# Varying an antibody Fv against a helix-turn-helix protein

The target is a helix-turn-helix domain-containing protein from Streptosporangiales, and the sequence used here may be just one domain of it.

Target sequence: MKAGLSLAEIQRLPAVVDLVTAGQALGLGRTKTYALARTGDFPCRLIRVGKSYLVPTAELLSLLGLPPAGAPREPCDRPDTSAGPAAKE

The binder is an antibody Fv with a heavy chain (HC) and a light chain (LC), each numbered sequentially.

Starting design: VH: QVQLVQSGPEVKKPGASVKVSCKASGYTFTDFYISWVRQAPGQGLEWLGWIDTDSGETNYAQKFQGRVTMTTDTSTSTASMELRSLRSDDTAVYYCARFLDLPVRGLPRPIATWFNPWGQGTLVTVSS VL: DIQMTQSPVSLSASVGDRVTITCRASQSISNLLNWYQQKPGRAPKLLIYYATNLATGGPSRFSGRGSETEFSLTISSLQPEDFATYYCQQLYNSPYTFGQGTKLEIK

Predicted complex (target, then binder):
Amino acid sequence: MKAGLSLAEIQRLPAVVDLVTAGQALGLGRTKTYALARTGDFPCRLIRVGKSYLVPTAELLSLLGLPPAGAPREPCDRPDTSAGPAAKE
Amino acid sequence: QVQLVQSGPEVKKPGASVKVSCKASGYTFTDFYISWVRQAPGQGLEWLGWIDTDSGETNYAQKFQGRVTMTTDTSTSTASMELRSLRSDDTAVYYCARFLDLPVRGLPRPIATWFNPWGQGTLVTVSS
Amino acid sequence: DIQMTQSPVSLSASVGDRVTITCRASQSISNLLNWYQQKPGRAPKLLIYYATNLATGGPSRFSGRGSETEFSLTISSLQPEDFATYYCQQLYNSPYTFGQGTKLEIK
């Protein structure tokens, strides 16, 4: 059973999120998320703050091929087709 | 620390089968998928398929459908690939490689991360 | 299946040269492309992930660019140890296909 975030929810995340929330954004359960962090295999950069890990939401968006947070979207944006316009390069 | 160690080289006759094993260590085996990739002498890399080490679900490249079987044994952290009805053009080095599959909600397909690490490779020679 | 076409197939260059290898996908793959380096007799080694990110411990002279269908790997100043075969791989959709490879030889 997964508790993943939708793309709309991911785009509404604050500028940094905790490790568990980052895992949810990537479709990972809590146990797997902590295991990946412990071994250095988590797919995004981790920021250590005290005993906690934080993940910049920009890292999650980049991994998912989504535009940076705060970038305006065009009118008529496609619903939930996801990976859109990251790619004019 | 994270390693994939493969079984030794094999020499087979056309029509036979071969089974290559890949033993994982240094990480939680069921957290990652295993892919198999081969490389014929002097040639490029060819993807054969993957196995979800947790569920046992497999996905094979169409070229190998019906000839390949991928399995895991979670008690030994070992993935195996069997290729049947061998032909001389199956002569290749066979690699296992680990990758993380990210089933992100709302995307049309999961995101595969990257293949790392790779096993050392297993030479399979099919001599007629 | 998504076909990955690399060019050139082989390349000779001198130490210190700037070298660029390209990879084209038969359809858009977003940024879901990795580059691997393979030296003779060895397994491939991850070099660049998701088009632009240098793998941990990789030399800074390597960089990746591109998105959608057109990608490149650049070595800013070629070193003797960079002499290898380079492969791109798409991770957008199964089967996770590779380019044909580019063999880089030192002149």

The site spans helices and loops. It includes the target's hydrophobic L7, L26, L28, L36, P43, L63 and L64, along with its charged E9, K32 and D41. The starting design meets it mostly through a long CDR-H3.

All structures and outcomes here are computed, and no experiment supports them. Each variant is built on the template, the best design so far, and compared with it. Residues marked HC or LC belong to the binder, and the partners they contact belong to the target.

## HC D31E and HC R105Q

HC D31, in CDR-H1, lies against K32 and hydrogen-bonds to it through backbone. HC R105, in CDR-H3, hydrogen-bonds to the G4 backbone, rests on L5 and S6, and forms a salt bridge with E9.

The variant is expected to be a weaker binder. The Fv moves, and although HC E31 keeps the K32 contacts, HC Q105 only grazes L7. The shorter, neutral glutamine probably cannot replace arginine's polar contacts.

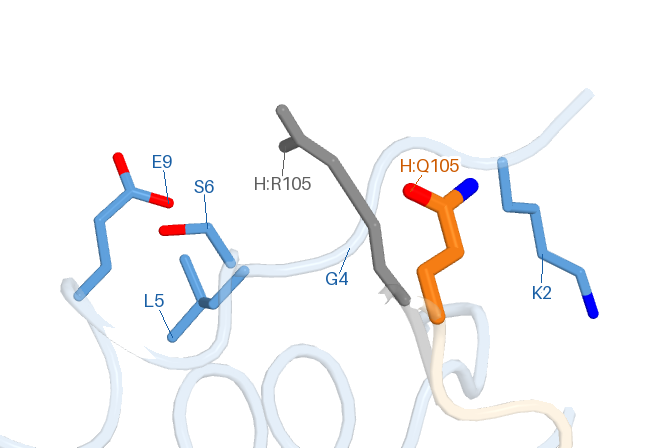
HC R105Q near target G4, L5, S6 and E9, with the old side chain gray, the new one orange and target residues blue. These views use one predicted model apiece and draw its polar contacts as dashes; the text goes by what most predictions agree on, which may be fewer bonds.

## HC R98Y and LC L32F

HC R98, at the base of CDR-H3, forms a salt bridge with D41. LC L32, in CDR-L1, brushes L63.

Predicted binding is far weaker, and the complex has no reliable geometry. Losing the charge opposite D41 is a plausible cause, though the bulkier phenylalanine may contribute.

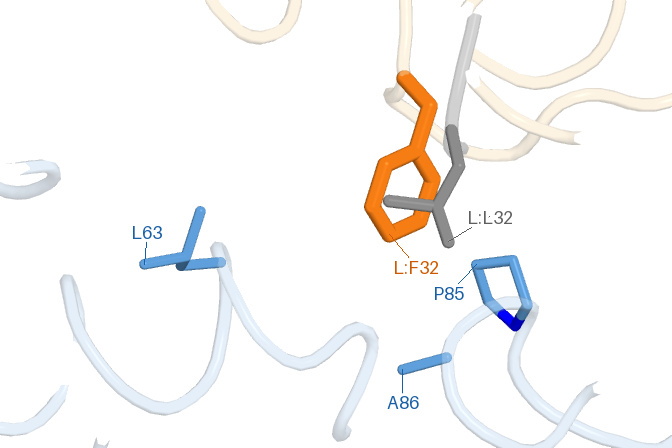
LC L32F with target L63, P85 and A86.

## HC G106D and HC T113A

Both positions are in CDR-H3, where HC G106 lightly touches L7 and HC T113 lightly touches P43.

The predicted effect is negative. In a shifted complex, HC D106 meets S6 and L7 and hydrogen-bonds to the L7 backbone, while HC A113 has no lasting partner. The added contacts do not explain the result; the loop may need glycine's flexibility or the threonine near P43.

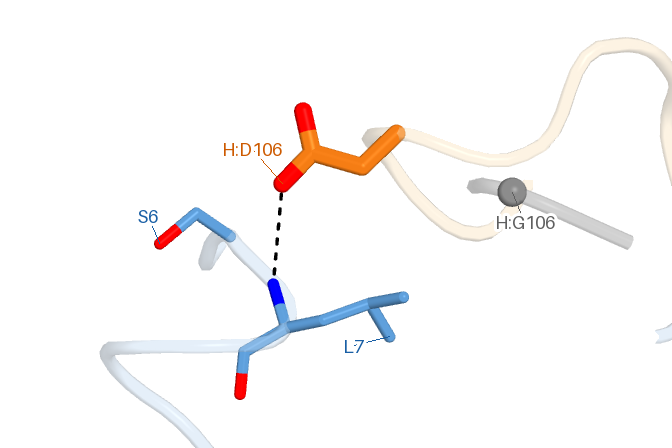
HC G106D with target S6 and L7.

## HC D31Y and HC R98F

Aromatic rings replace HC D31, which contacts K32, and HC R98, which pairs with D41.

This variant scores below the template. The Fv repositions, with HC Y31 against K32 and A35 but without the backbone hydrogen bond. HC F98 makes no steady contact, HC L102 leaves P43, and HC W114 picks up L63. The new nonpolar contacts apparently fail to repay the lost polar ones.

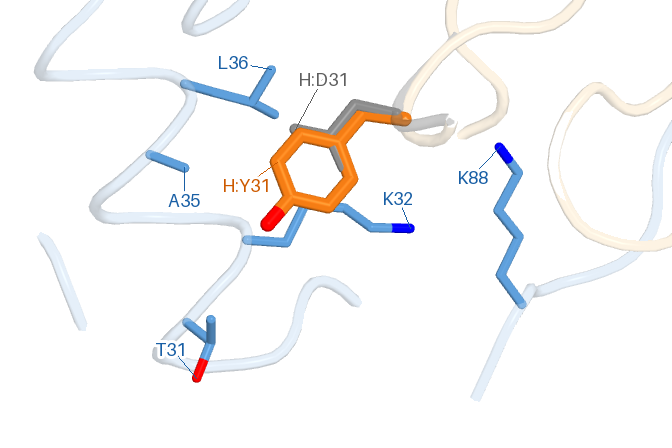
HC D31Y with target K32, A35 and L36, the old binder overlaid on the new pose.

## HC R105I and HC L107Y

HC R105 engages G4, L5, S6 and E9, while nearby HC L107 sits against L7.

By the model, the variant is less likely to bind. With the Fv displaced, HC Y107 touches L7 and L64 and hydrogen-bonds to the L64 backbone, but HC I105 merely leans on G4. Giving up arginine's polar contacts may cost more than tyrosine adds.

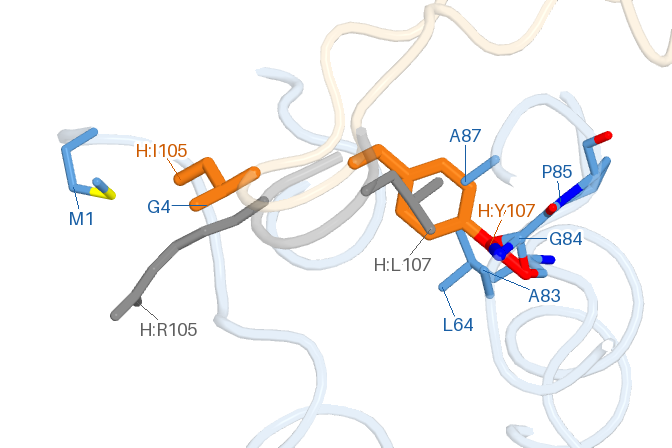
HC R105I and HC L107Y with target G4, L64 and neighboring residues.

## HC V104P and LC S30T

HC V104, in CDR-H3, nestles against L26 and L64. LC S30, in CDR-L1, just reaches G65.

The variant scores far below the template and cannot be placed on the target with confidence. Proline restricts the backbone and may distort the loop where it meets these leucines, although the LC change is not tested separately.

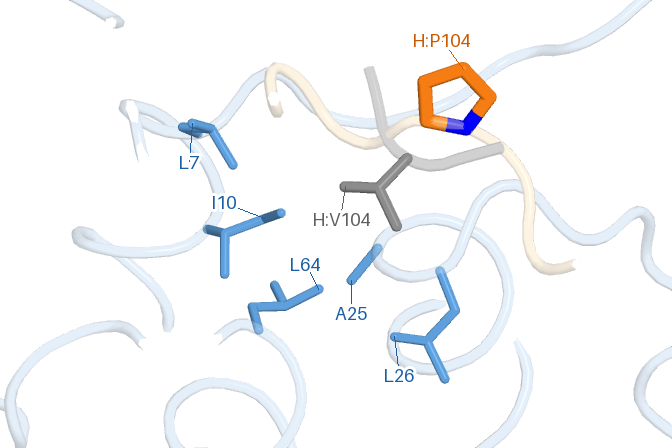
HC V104P with target L7, L26 and L64, overlaid on the template's pose.

## HC F32E and HC P103R

HC F32, in CDR-H1, lies against L36 and D41. HC P103, in CDR-H3, rests on G27.

A much weaker binder is expected, with no dependable arrangement of the complex. Glutamate would bring a negative charge near D41 and remove the ring covering L36. Replacing proline may also loosen CDR-H3.

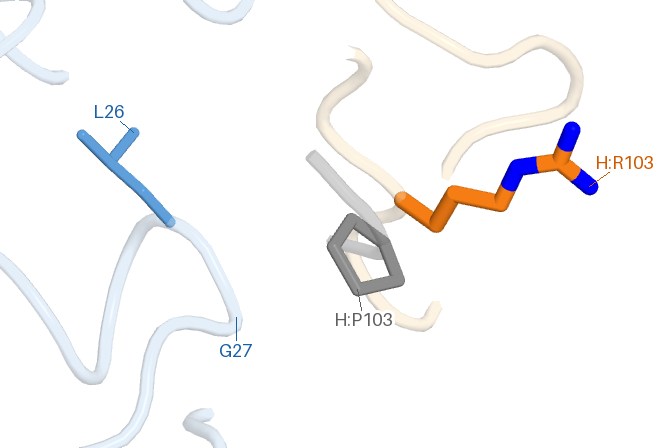
HC P103R with target L26 and G27.

## HC R98K and LC N31P

HC R98 is the salt-bridge partner of D41, and LC N31, in CDR-L1, grazes S62.

Predicted binding is stronger, and both changes enter the template. HC K98 keeps the salt bridge, and LC P31 still grazes S62. As the Fv resettles, HC I111 gains L63, HC T113 gains P43 and HC W114 gains D41. Meanwhile HC L100 loses P43, HC P103 loses G27 and HC R105 loses L5.

Lysine's smaller charged group or a stiffer CDR-L1 may permit a better fit, but neither can be credited alone.

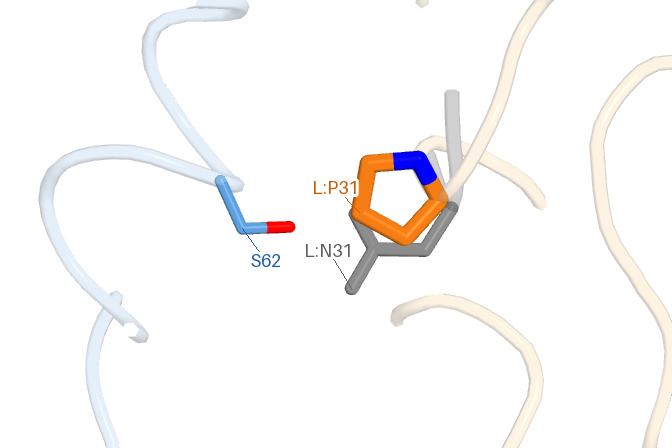
LC N31P with target S62, the old binder overlaid on the new pose.

## HC R109T and HC I111V

In CDR-H3, HC R109 skims L63, L64 and G65, and HC I111 presses against L63 and L64.

The predicted effect is strongly negative, leaving the binding geometry uncertain. Both replacements are smaller, so the loop may no longer cover the target's leucine pair adequately.

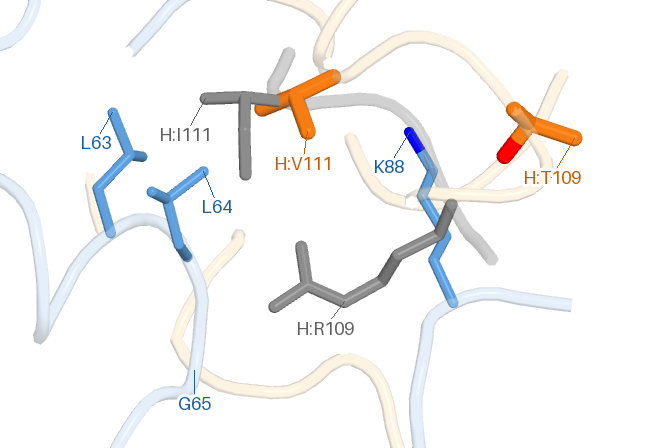
HC R109T and HC I111V with target L63, L64 and G65.

## HC K98R and HC R105M

HC K98 pairs with D41. In this template, HC R105 hydrogen-bonds to the G4 backbone and touches S6.

The variant is expected to be a weaker binder. The complex shifts, with HC R98 still bridging to D41 and HC M105 lying along L5 and S6. Like glutamine and isoleucine, methionine lacks the G4 hydrogen bond, which suggests that bond matters. The return to HC R98 may share the cost.

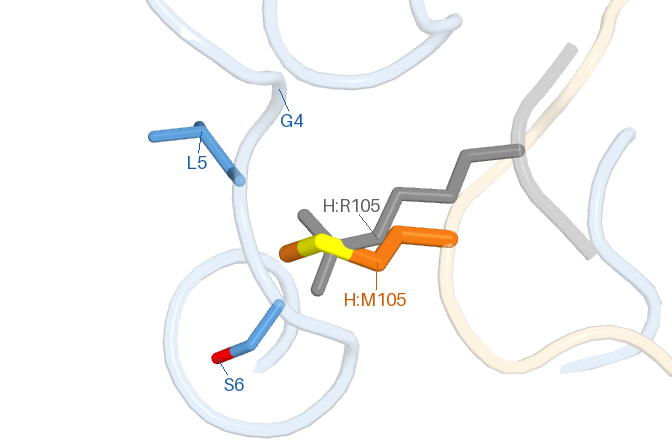
HC R105M with target G4, L5 and S6.

## HC I111T and LC L91F

HC I111 contacts L63 and L64, whereas LC L91, in CDR-L3, has no consistent target partner.

By the model, this variant is far less likely to bind, and no trustworthy complex emerges. Small, polar threonine probably suits the leucine surface poorly. The added LC ring could also disturb neighboring loops.

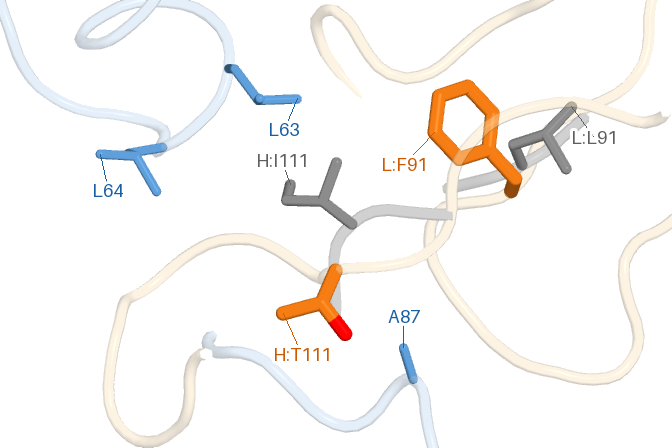
HC I111T and LC L91F with target L63, L64 and A87.

## HC L107G and HC T113E

In the current template, HC L107 rests on L64 and HC T113 on P43.

Predicted binding is much weaker, with the Fv's placement unresolved. Glycine removes a hydrophobic side chain and glutamate puts a charge beside nonpolar P43, so either could be responsible.

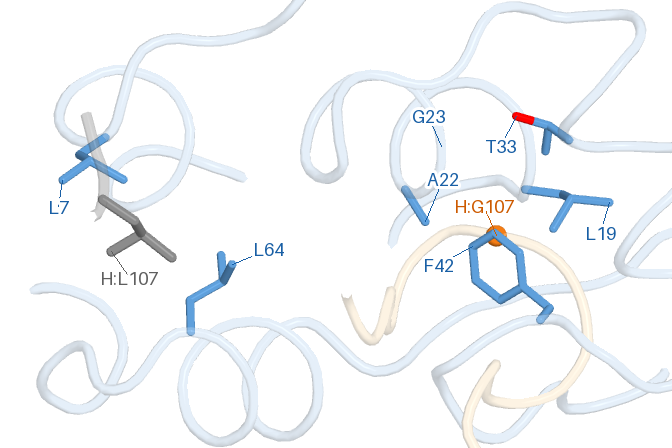
HC L107G with target L7, L64 and surrounding residues, overlaid on the template's pose.

## HC G106M and LC Y50M

HC G106 brushes L7. LC Y50, in CDR-L2, spans P43 and L63.

The variant scores below the template. HC M106 reaches L7 and I10, but LC M50 keeps only L63. The Fv also moves, so HC D31 loses its K32 hydrogen bond and both HC V104 and HC I111 leave L64. A side chain at HC 106 may push the loop out of place, and methionine may cover less than the flat tyrosine ring.

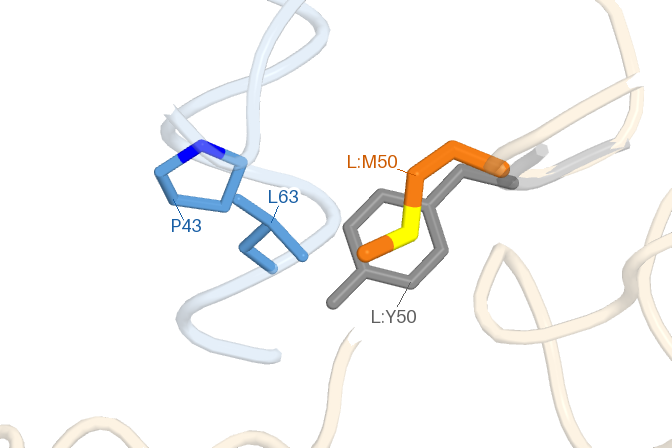
LC Y50M with target P43 and L63, the old binder overlaid on the new pose.

## HC R109K and LC P31T

HC R109 makes glancing contact with L63, L64 and G65, as LC P31 does with S62.

The predicted effect is negative. The Fv shifts and HC K109 has no persistent contact, while LC T31 still grazes S62. Such light contacts explain little, though arginine's reach or proline's rigidity may matter.

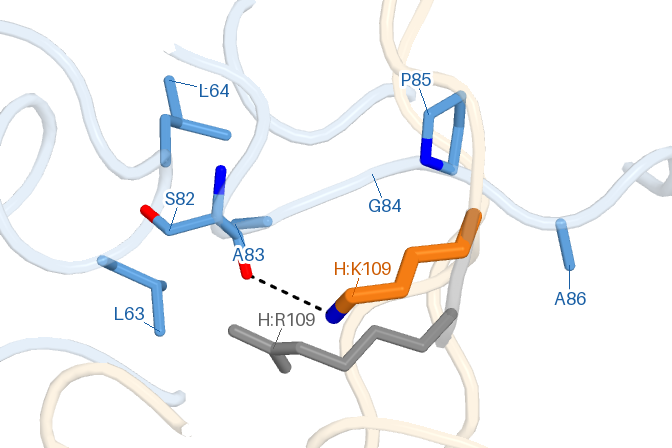
HC R109K with target L63, L64 and residues S82 to A86.

## HC L107V and HC T113A

Smaller side chains replace HC L107, which lies against L64, and HC T113, which lies against P43.

The variant is expected to be a far weaker binder, and its position on the target is unreliable. Both replacements are nonpolar, which suggests that hydrophobicity is not enough without the size to reach these partners.

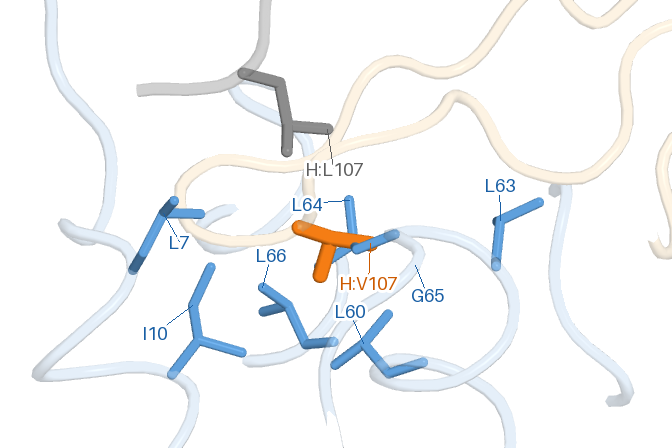
HC L107V with target L7, L63, L64 and neighboring residues, overlaid on the template's pose.

## LC S30G and LC Y49R

Neither LC S30 nor LC Y49, a framework residue just before CDR-L2, holds a steady contact with the target in this template.

The variant scores above the template and replaces it. The Fv adjusts, and LC R49 hydrogen-bonds to the G40 backbone, while LC G30 stays out of contact. Arginine's long hydrogen-bond donor is the likelier contributor, but an indirect effect of glycine is possible.

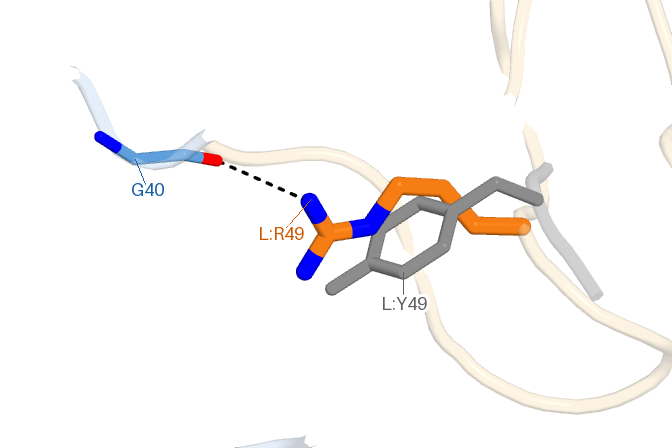
LC Y49R with target G40.

## HC F32Y and HC I111L

HC F32 sits against L36 and D41, and HC I111 against L63 and L64.

The predicted effect is positive, and both changes carry forward. HC Y32 retains the ring contacts and adds hydrogen bonds to T39 and D41. HC L111 trades L64 for P43 while keeping L63, and LC L32 now settles against L63.

Tyrosine seems suited to a spot where nonpolar and polar groups adjoin. Leucine keeps isoleucine's size with different branching, which may help the neighboring side chains fit.

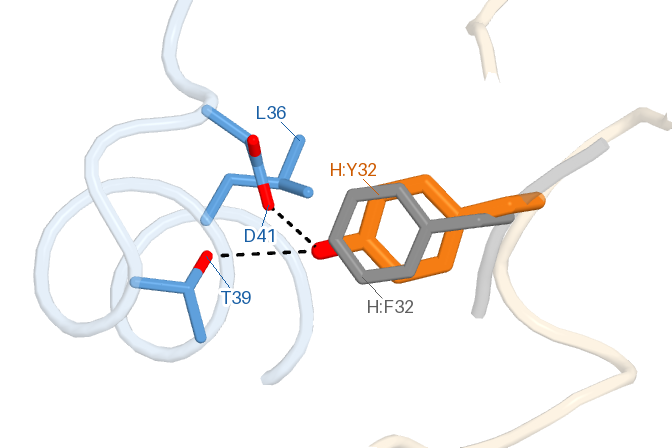
HC F32Y with target L36, T39 and D41.

## HC L111I and LC L32A

HC L111 touches P43 and L63, and LC L32 also touches L63.

Predicted binding is weaker. HC I111 returns to L63 and L64, LC A32 loses steady contact, and LC Y50 lets go of P43. The binder's residues around P43 and L63 appear to work as a cluster, though the two changes cannot be separated.

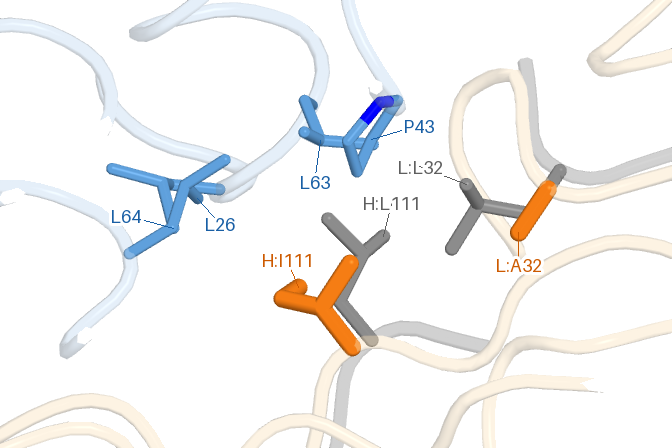
HC L111I and LC L32A with target L26, P43, L63 and L64.

## The final design

The best design overall is the template formed by the HC F32Y and HC I111L variant. It also carries HC R98K, LC S30G, LC N31P and LC Y49R. It is expected to be a far stronger binder than the starting design, and its interface is modelled with confidence.

Final design: VH: QVQLVQSGPEVKKPGASVKVSCKASGYTFTDYYISWVRQAPGQGLEWLGWIDTDSGETNYAQKFQGRVTMTTDTSTSTASMELRSLRSDDTAVYYCAKFLDLPVRGLPRPLATWFNPWGQGTLVTVSS VL: DIQMTQSPVSLSASVGDRVTITCRASQSIGPLLNWYQQKPGRAPKLLIRYATNLATGGPSRFSGRGSETEFSLTISSLQPEDFATYYCQQLYNSPYTFGQGTKLEIK

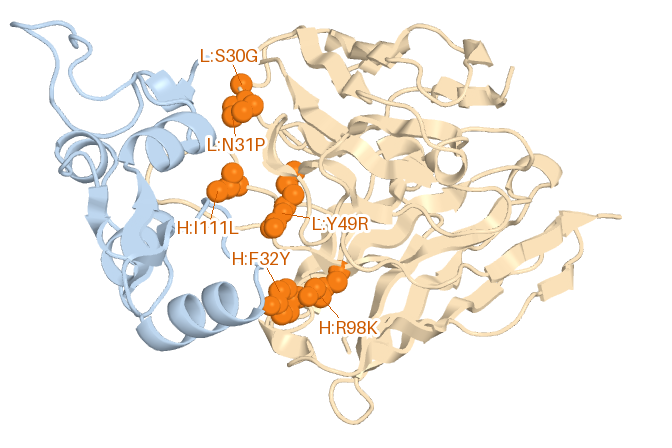
The whole final complex, with the target pale blue, the binder pale orange and the side chains that differ from the start as orange spheres.

## What this target wants from a binder

The predictions favor close hydrophobic cover of the target's leucines and P43. HC V104 and HC L107 meet L7, L26 and L64, while HC L100 and HC L102 meet L36 and L28. Around P43 and L63, the favored cluster is HC L111, HC T113, HC W114, LC L32 and LC Y50.

Near D41, the predictions favor a positive charge at HC 98, with lysine in the best design, and a hydroxyl-bearing ring at HC 32 that also reaches T39. Arginines at HC 105 and LC 49 supply hydrogen bonds to the backbone of G4 and G40, and HC D31 holds K32.

Because every variant carries paired changes, the cautions are inferences. The predictions disfavor aromatics at HC 98, neutral residues at HC 105, smaller side chains at HC 107 or HC 111, and glutamate at HC 32 or HC 113. They also favor keeping glycine at HC 106 and avoiding proline at HC 104, since an added contact seems to help only when the rest of CDR-H3 stays well seated.